The starting design was a 114-residue nanobody directed against the ribonuclease VapC from Deinococcus. All structures and binding outcomes described here were computed, and none was measured.

Target sequence: MIRLLLDTDTISLAVRGEGAVRRHLAATPLTELAVSSVTLMELEFGLSLKPARRAAVEAALSLWLPQVTVLDYGPQDALITAHIRVALRQQGQPTQPYDLLNAGMALARGLMLVTHNTREYERVDGLRLADWMGDTI

Starting nanobody sequence: QVQLVESGGGLVQAGGSLRLSCAASGSISSYYLVGWYRQAPGKQRELVAAILKSGSLIYADSVKGRFTLSRDNAKNTVYLQMNSLKPEDTAVYYCNVNNRYDYWGQGTQVTVSS

Predicted structure:
């Protein structure tokens, strides 16, 4: 069963070998991992801006990313994202739009969002978070 | 440590009703989310209804007006009243409690025949 949704920053940290991210990745069955189509868009955008890095980044990702499930951002994810956005606005704490897309998917599907940007996401009521930079499971 | 036991699933004709129960072995009063998810064959798990820490209720649009989430804190139990059931509601329904640890029930099958 898919359990964890990886964001773009976590994937970038894995490529660079930062913190505990590679140890968590190695310790986690790939069948439990997913990335969203939104994260794929963000990855491709980043590689298109810095094309000299593409070969190295794609080589590093080819070791594991093709085995990770890609989740299409769908209508149910969008409706939950809208709920989150309204709740944050009513609290006076609006968040960047792209950050909320993965938060909405994680809540809608009962996934844990793996991110280093925990400060932005801790305000989202009901959202499950993990940060793979630290060794804490 | 919280263990969750679902009950109340079964086979029902379209238009019928079922009431799901989720009994927790420990307190559910300090939670970030308490509610129900479902997974139909070949589909990803989706939220059905939840009570969030803020007290906000969330319902999937597909169930609004037909399903009602409630809880009895004295019994540490969460209920999902499902009315006007449709074949599209056929799924395994999972109780979920999230307080510091993510607790899931075993799931209860709901089958709605046309």
């Amino acid at each position: 069963m898919i359990r964890l949704l990886l964001d773009t920053d976590t994937i970038s940290l894995a490529v660079r070998g930062e913190g505990a991210v590679r140890r968590h990745l190695a310790a986690t069955p790939l069948t439990e991992l997913a990335v969203s189509s939104v994260t794929l868009m963000e990855l491709e955008f980043g590689l298109s801006l810095k094309p000299a890095r593409r070969a190295a980044v794609e080589a590093a990702l080819s070791l594991w990313l093709p085995q990770v499930t890609v989740l299409d951002y769908g209508p149910q994810d969008a409706l939950i994202t809208a709920h989150i956005r309204v709740a944050l606005r009513q609290q006076g704490q609006p968040t960047q739009p792209y950050d909320l897309l993965n938060a909405g998917m994680a809540l809608a599907r009962g996934l844990m969002l793996v991110t280093h940007n925990t400060r932005e996401y801790e305000r989202v009521d009901g959202l499950r978070l993990a940060d793979w930079m630290g060794d804490t499971i | 440590q919280v263990q969750l036991v679902e009950s109340g699933g079964g086979l029902v004709q379209a238009g019928g009703s079922l009431r799901l129960s989720c009994a927790a072995s420990g307190s559910i009063s300090s939670y970030y989310l308490v509610g129900w998810y479902r997974q139909a064959p070949g589909k990803q798990r989706e939220l059905v209804a939840a009570i969030l820490k803020s007290g906000s209720l969330i319902y999937a649009d597909s169930v609004k007006g037909r399903f009602t989430l409630s809880r009895d804190n004295a019994k540490n139990t969460v209920y999902l009243q499902m009315n006007s059931l449709k074949p599209e509601d056929t799924a395994v329904y999972y109780c979920n409690v999230n307080n510091r640890y993510d607790y899931w029930g075993q799931g209860t099958q709901v089958t709605v025949s046309s």

Residues are numbered sequentially along each chain, without an antibody numbering scheme. The nanobody met the target with both its framework and its loops. In the framework, Y37, R45 and L47 hydrogen-bonded to the backbone of target L107, G110 and A108, respectively, while W104 rested on G110. From CDR2, I58 lay against the helical target residue H83, and L52, K53 and S54 gathered around the loop residue D125, next to where L33 of CDR1 covered G126. Target R128 formed hydrogen bonds with binder Y37 and N96 and a salt bridge with D102. Each new design was made from, and compared with, the best one so far, termed the incumbent.

The first design carried D102S, replacing the CDR3 aspartate that lay against target R128 and paired with its charge. Predicted affinity fell sharply. No reliable binding mode emerged, which suggested that this version of the interface depended on the salt bridge.

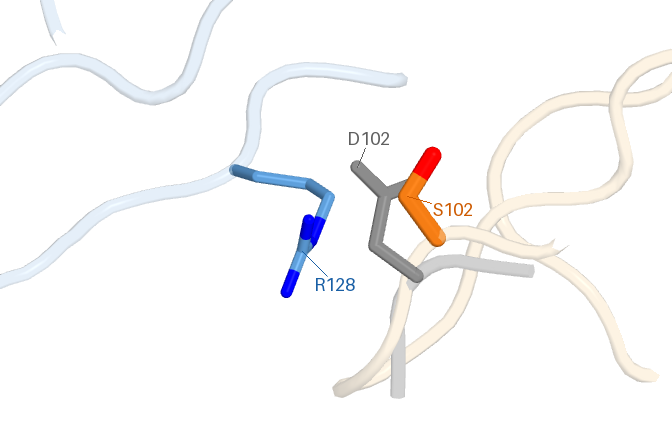
The D102S substitution beside target R128, with the old side chain in gray, the new one in orange and target residues in blue. These views use one predicted model apiece and draw its polar contacts as dashes; some don't hold up in repeat predictions, and the text doesn't count them.

The next design combined Y32S in CDR1 with L52F and K53R in CDR2. Y32 had only grazed target D125 and G126, L52 had rested on D125, and K53 had hydrogen-bonded to D125 through its backbone. Predicted affinity rose, and this design became the incumbent. S32 settled against D125 and bonded to the G126 backbone, F52 reached target H83 and L107 as well as D125, and R53 formed a salt bridge with D125, although binder S54 lost its hydrogen bonds there. Broader aromatic packing and the new charge pair were both plausible contributors, but their effects could not be separated.

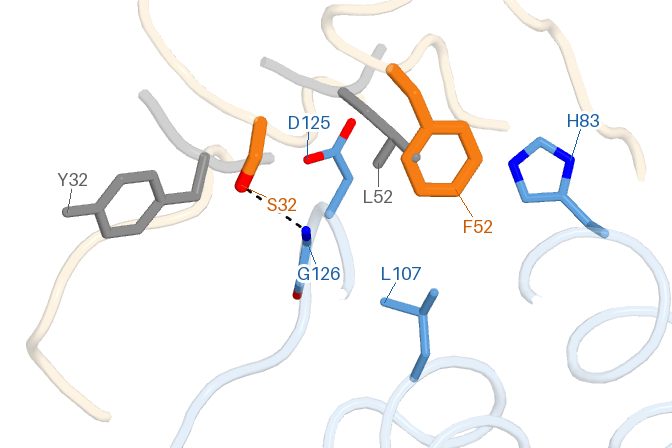
L52F and Y32S with target H83, L107, D125 and G126.

N96Y, N98S and R100Y were introduced together in CDR3. N96 had hydrogen-bonded to target R128, N98 had lain against G126, and R100 had brushed M112. The result was a large fall in predicted affinity, with no dependable placement of the nanobody. A bulky ring at position 96 may have crowded R128, though any of the substitutions could have contributed.

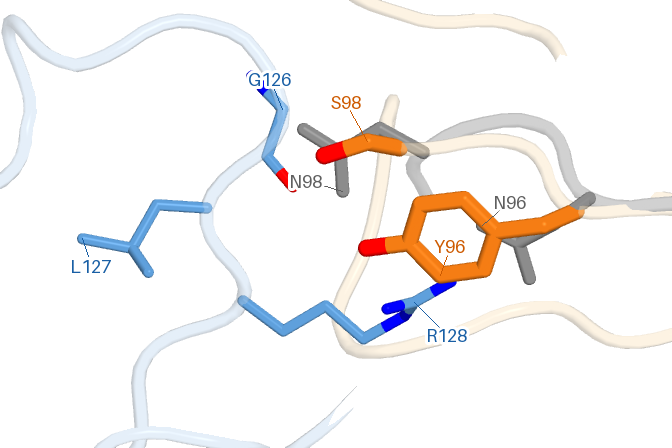
N98S and N96Y near target G126, L127 and R128, with the variant laid onto the earlier design's pose.

R53Y exchanged the CDR2 arginine paired with target D125 for a neutral aromatic residue. Predicted affinity dropped steeply, and the complex could not be modelled with confidence. Since lysine and arginine had both supported a bound pose, a flexible, positively charged side chain probably suited the surroundings of this aspartate.

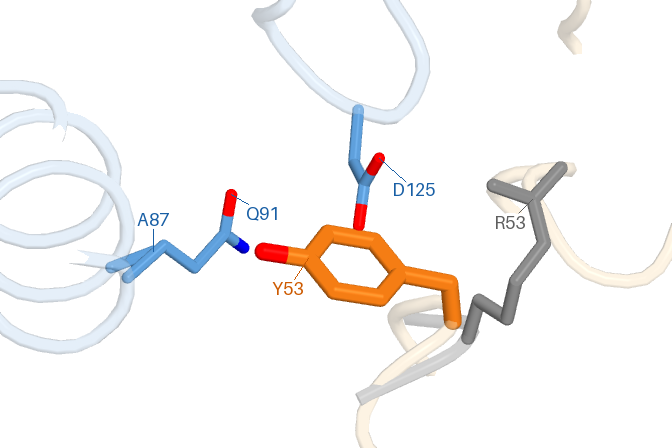
R53Y near target A87, Q91 and D125, with the variant laid onto the earlier design's pose.

Another design brought together F52V, I58V and Y101K. In CDR2, F52 had covered target H83, L107 and D125, and I58 had contacted I80 and H83; Y101 in CDR3 had only skimmed R128. Predicted affinity fell far below the incumbent's. V52 kept only D125, V58 kept only H83, and K101 found no lasting partner. The shorter side chains probably left the helical surface poorly covered, and a lysine near R128 may have added repulsion.

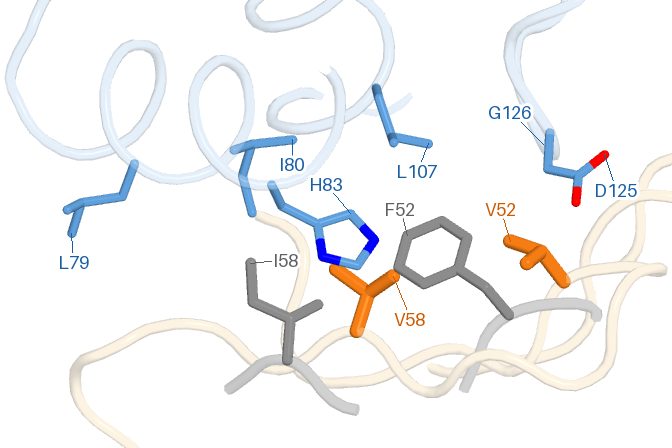
F52V and I58V with target L79, I80, H83, L107, D125 and G126.

D102W placed tryptophan at a position where the incumbent's aspartate lay against target R3. There was a marked fall in predicted affinity, and no convincing pose was found. A large, uncharged ring was presumably a poor match for a site flanked by target R3 and R128.

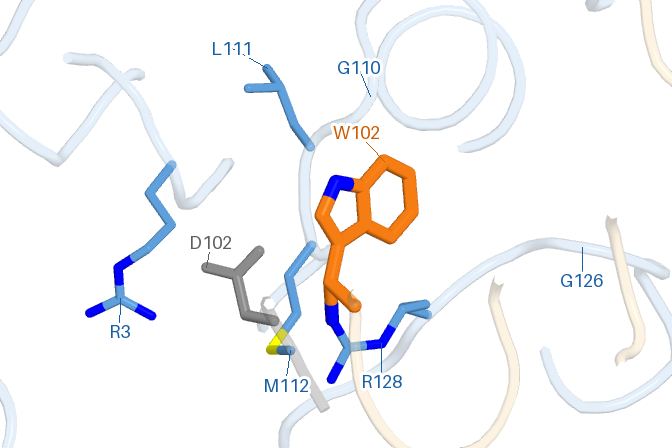
D102W among target R3, G110, L111, M112, G126 and R128.

Y101F and D102L altered the tyrosine that grazed target R128 and the aspartate that contacted R3. Predicted affinity again fell heavily, leaving the binding mode unresolved. Both substitutions removed polar groups near the target's arginines, a likely but unproven cause.

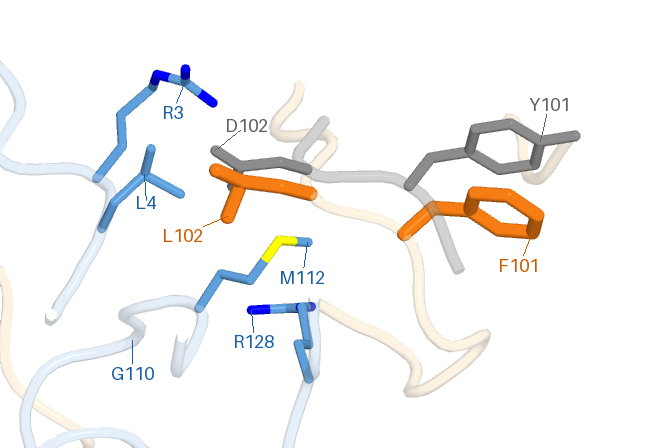
D102L and Y101F near target R3, L4, G110, M112 and R128.

N98S was then made alone, shortening the CDR3 asparagine that rested on target G126. Predicted affinity rose, giving a new incumbent. S98 hydrogen-bonded to the G126 backbone and lay against R128, while binder R100 gained a salt bridge with target E122 and a backbone-to-backbone hydrogen bond with L129. The small polar residue apparently let CDR3 sit closer along the target loop. This also pointed to the tyrosines as the likelier problem in the earlier design containing N98S.

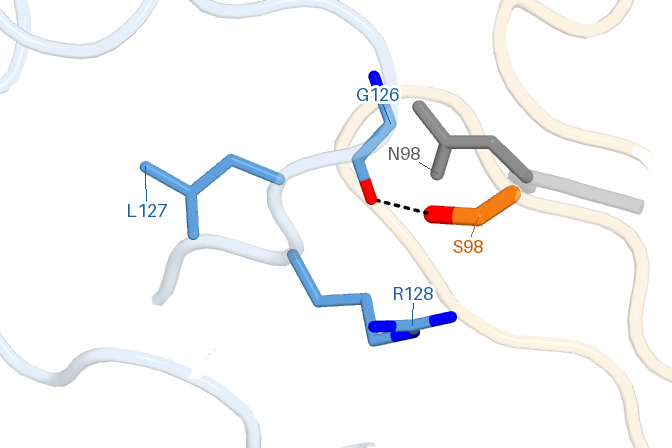
N98S beside target G126, L127 and R128.

D102S was revisited in this background, where D102 lay against target R128 without a salt bridge. This time predicted affinity was essentially unchanged, and the incumbent was retained. S102 kept the contact and added a hydrogen bond to R128. With CDR3 now held at other points, the aspartate's charge seemed to have become dispensable.

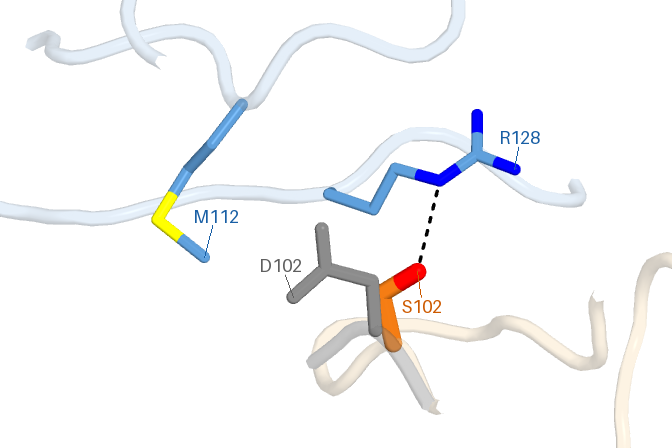
D102S with target M112 and R128.

The following design combined S98I, Y101D and D102S. S98 had bonded to the target G126 backbone and contacted R128, Y101 had brushed R128 and I137, and D102 had rested on R128. Predicted affinity fell substantially. I98 still touched G126 and R128 but lacked the hydrogen bond, S102 stayed against R128, and D101 formed a salt bridge with it. Meanwhile, binder Y37 and N96 lost their bonds to R128, and R100 parted from E122. The new charge pair apparently could not offset the disruption of the surrounding network.

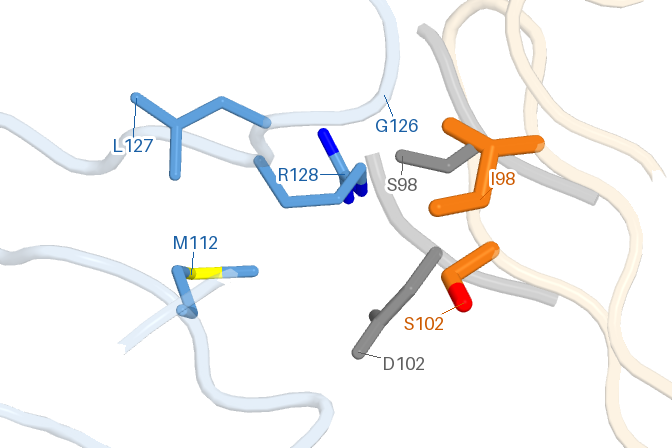
S98I and D102S with target M112, G126, L127 and R128.

S32H replaced the CDR1 serine that contacted target D125 and bonded to the G126 backbone. Predicted affinity held about level, so the incumbent stayed. H32 kept the D125 contact without the hydrogen bond, suggesting that this bond was not essential.

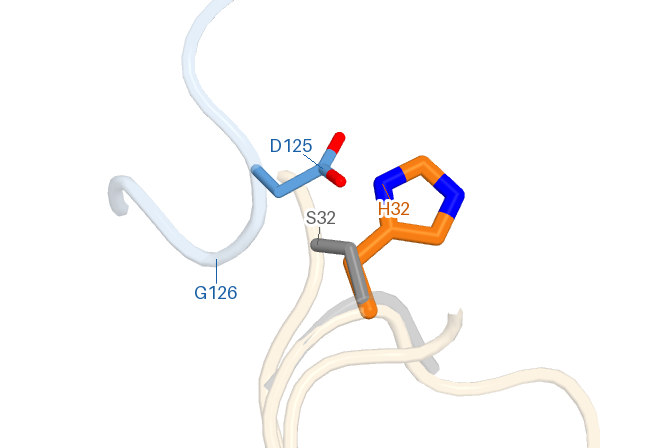
S32H beside target D125 and G126.

D102A trimmed the aspartate lying against target R128 to a methyl group. Predicted affinity fell. A102 still touched R128, but binder Y37 and N96 no longer bonded to that arginine, and S98 lost contact with it. Because serine had been tolerated in the same background, a polar group at position 102 probably helped to position R128.

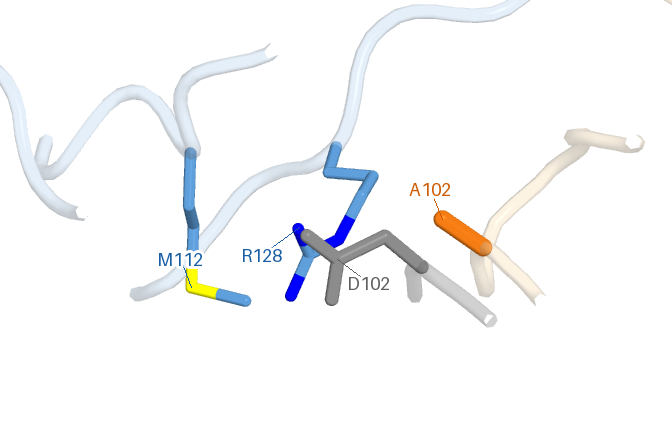
D102A with target M112 and R128.

I58V, S98N and R100K formed the next design. I58 had contacted target I80 and H83, S98 had engaged G126 and R128, and R100 had bonded to E122 and L129. These substitutions lowered predicted affinity. V58 kept both helical contacts, but N98 merely grazed G126, and K100 only brushed M112 and L129. Binder D102 switched from R128 to a salt bridge with target R3, and Y37 lost its bond to R128. The pattern was consistent with a reversal of the benefit of N98S.

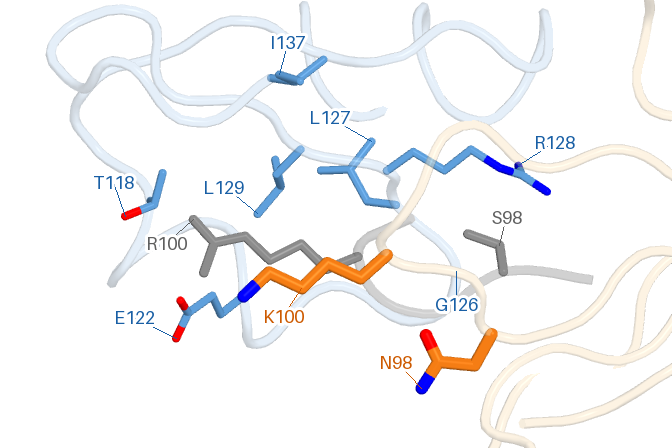
R100K and S98N near target T118, E122, G126, L127, R128, L129 and I137.

A further design carried S98K, N99Y and Y101F. S98 had bonded to the target G126 backbone, whereas N99 had only skimmed G126 through R128, and Y101 had grazed R128 and I137. Predicted affinity was much reduced. K98 touched G126 and R128 without the hydrogen bond, Y99 bonded to R128 through its backbone, and F101 remained marginal. The bonds from binder S32 to G126, Y37 to R128 and R100 to E122 disappeared. A long, positive side chain beside R128 was a plausible cause, though it was not tested alone.

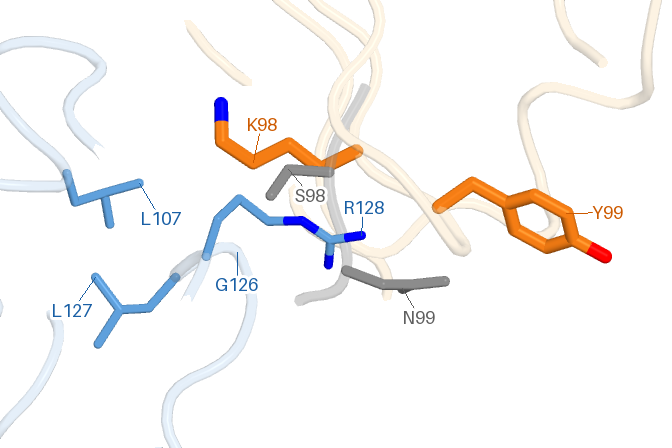
S98K and N99Y with target L107, G126, L127 and R128.

S32A, N99T and D102E changed the serine contacting target D125 and G126, the asparagine skimming G126 through R128, and the aspartate against R128. A steep fall in predicted affinity followed. A32 retained only D125, T99 scarcely reached R128, and E102 formed a salt bridge with target R3. Binder Y37 lost its bond to R128, S98 its contact there, and R100 its backbone bond to L129. The longer acid may have drawn CDR3 toward R3 and out of register.

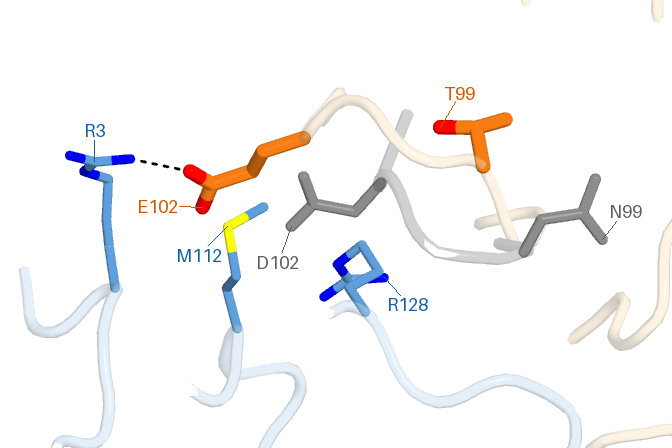
D102E and N99T with target R3, M112 and R128.

S32V, I58L and R100S came next, affecting the contacts of S32 with target D125 and G126, I58 with I80 and H83, and R100 with E122 and L129. Predicted affinity fell by a wide margin. L58 preserved the helical contacts and V32 still touched D125, but S100 had no persistent partner, and neither position 32 nor S98 bonded to the G126 backbone. Losing the arginine probably loosened CDR3, although the other substitutions may have shared in the effect.

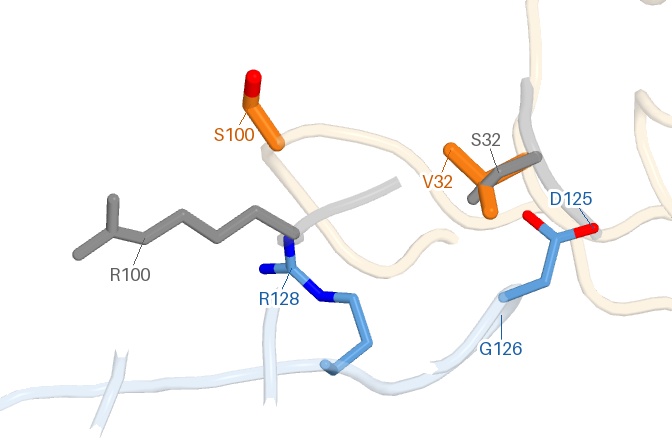
R100S and S32V near target D125, G126 and R128, with the old binder laid onto the new pose.

D102M put a flexible, nonpolar side chain in place of the aspartate against target R128. Predicted affinity declined severely. M102 maintained the contact and binder R100 gained a backbone bond to R128, but the bonds from Y37 and N96 to R128 were lost, as was the R100 salt bridge with E122. As with alanine, nonpolar contact seemed insufficient to keep R128 in place.

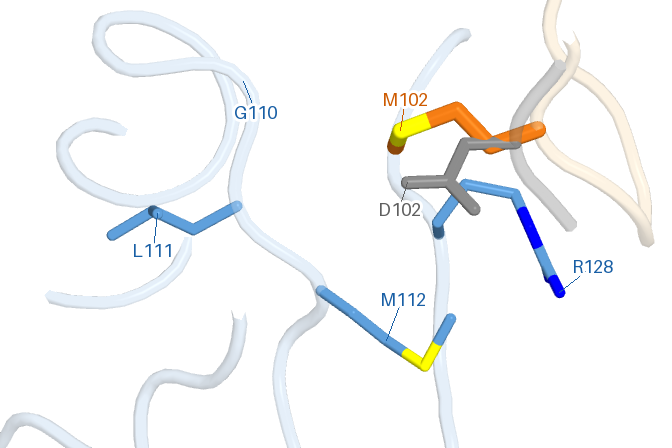
D102M among target G110, L111, M112 and R128.

Y101D was paired with D102S, replacing the tyrosine that brushed target R128 and I137 and the aspartate that rested on R128. Predicted affinity rose, and this design took over as the incumbent. S102 lay against R128 and hydrogen-bonded to it, D101 made no stable contact, and binder R100 lost its salt bridge with E122. Since D102S alone had been neutral, Y101D appeared to supply the gain in this setting, perhaps by restoring negative charge near R128; direct contacts did not explain it. The earlier design with this pair differed only by S98I, which implicated the isoleucine in its poor result.

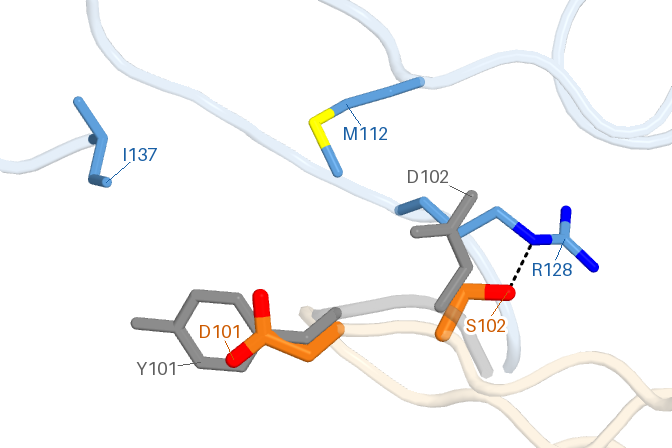
D102S and Y101D with target M112, R128 and I137.

This was the best design overall, carrying Y32S, L52F, K53R, N98S, Y101D and D102S. Its predicted affinity was far above that of the starting nanobody, and its interface was modelled with confidence.

Final nanobody sequence: QVQLVESGGGLVQAGGSLRLSCAASGSISSYSLVGWYRQAPGKQRELVAAIFRSGSLIYADSVKGRFTLSRDNAKNTVYLQMNSLKPEDTAVYYCNVSNRDSYWGQGTQVTVSS

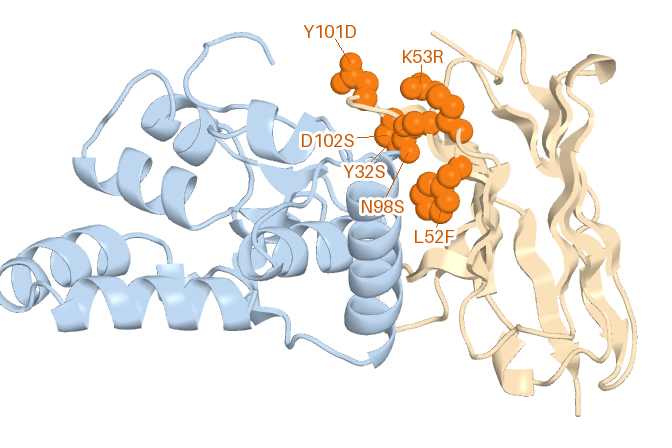
The whole final complex, with the target in pale blue, the binder in pale orange and the side chains that differ from the start as orange spheres.

Taken together, the predictions favored a binder that surrounded target R128 with hydrogen-bonding groups, supplied in the final model by Y37, N96, S98 and S102. Position 98 did best as a small polar serine. Position 102 suited aspartate or, once S98 was present, serine, which fared best beside D101. Binder R100 lay along target T118 and L129 and bonded to the L129 backbone, while its salt bridge with E122 was dispensable.

Elsewhere, the favored designs covered target I80 and H83 with the large hydrophobic side chains of F52 and I58, and accepted serine or histidine at position 32 beside D125. They also retained a positive residue at position 53, although its salt bridge was not among the final model's contacts. Binder L33 on G126, and the framework residues Y37, L47 and W104 along target L107 through G110, persisted from the start and were never varied. The predictions disfavored nonpolar residues at 102, larger residues at 98 and tyrosine at 53. On the weaker evidence of combined substitutions, they also argued against shrinking F52, replacing N96 or R100, and gaining salt bridges at the expense of the hydrogen bonds around R128.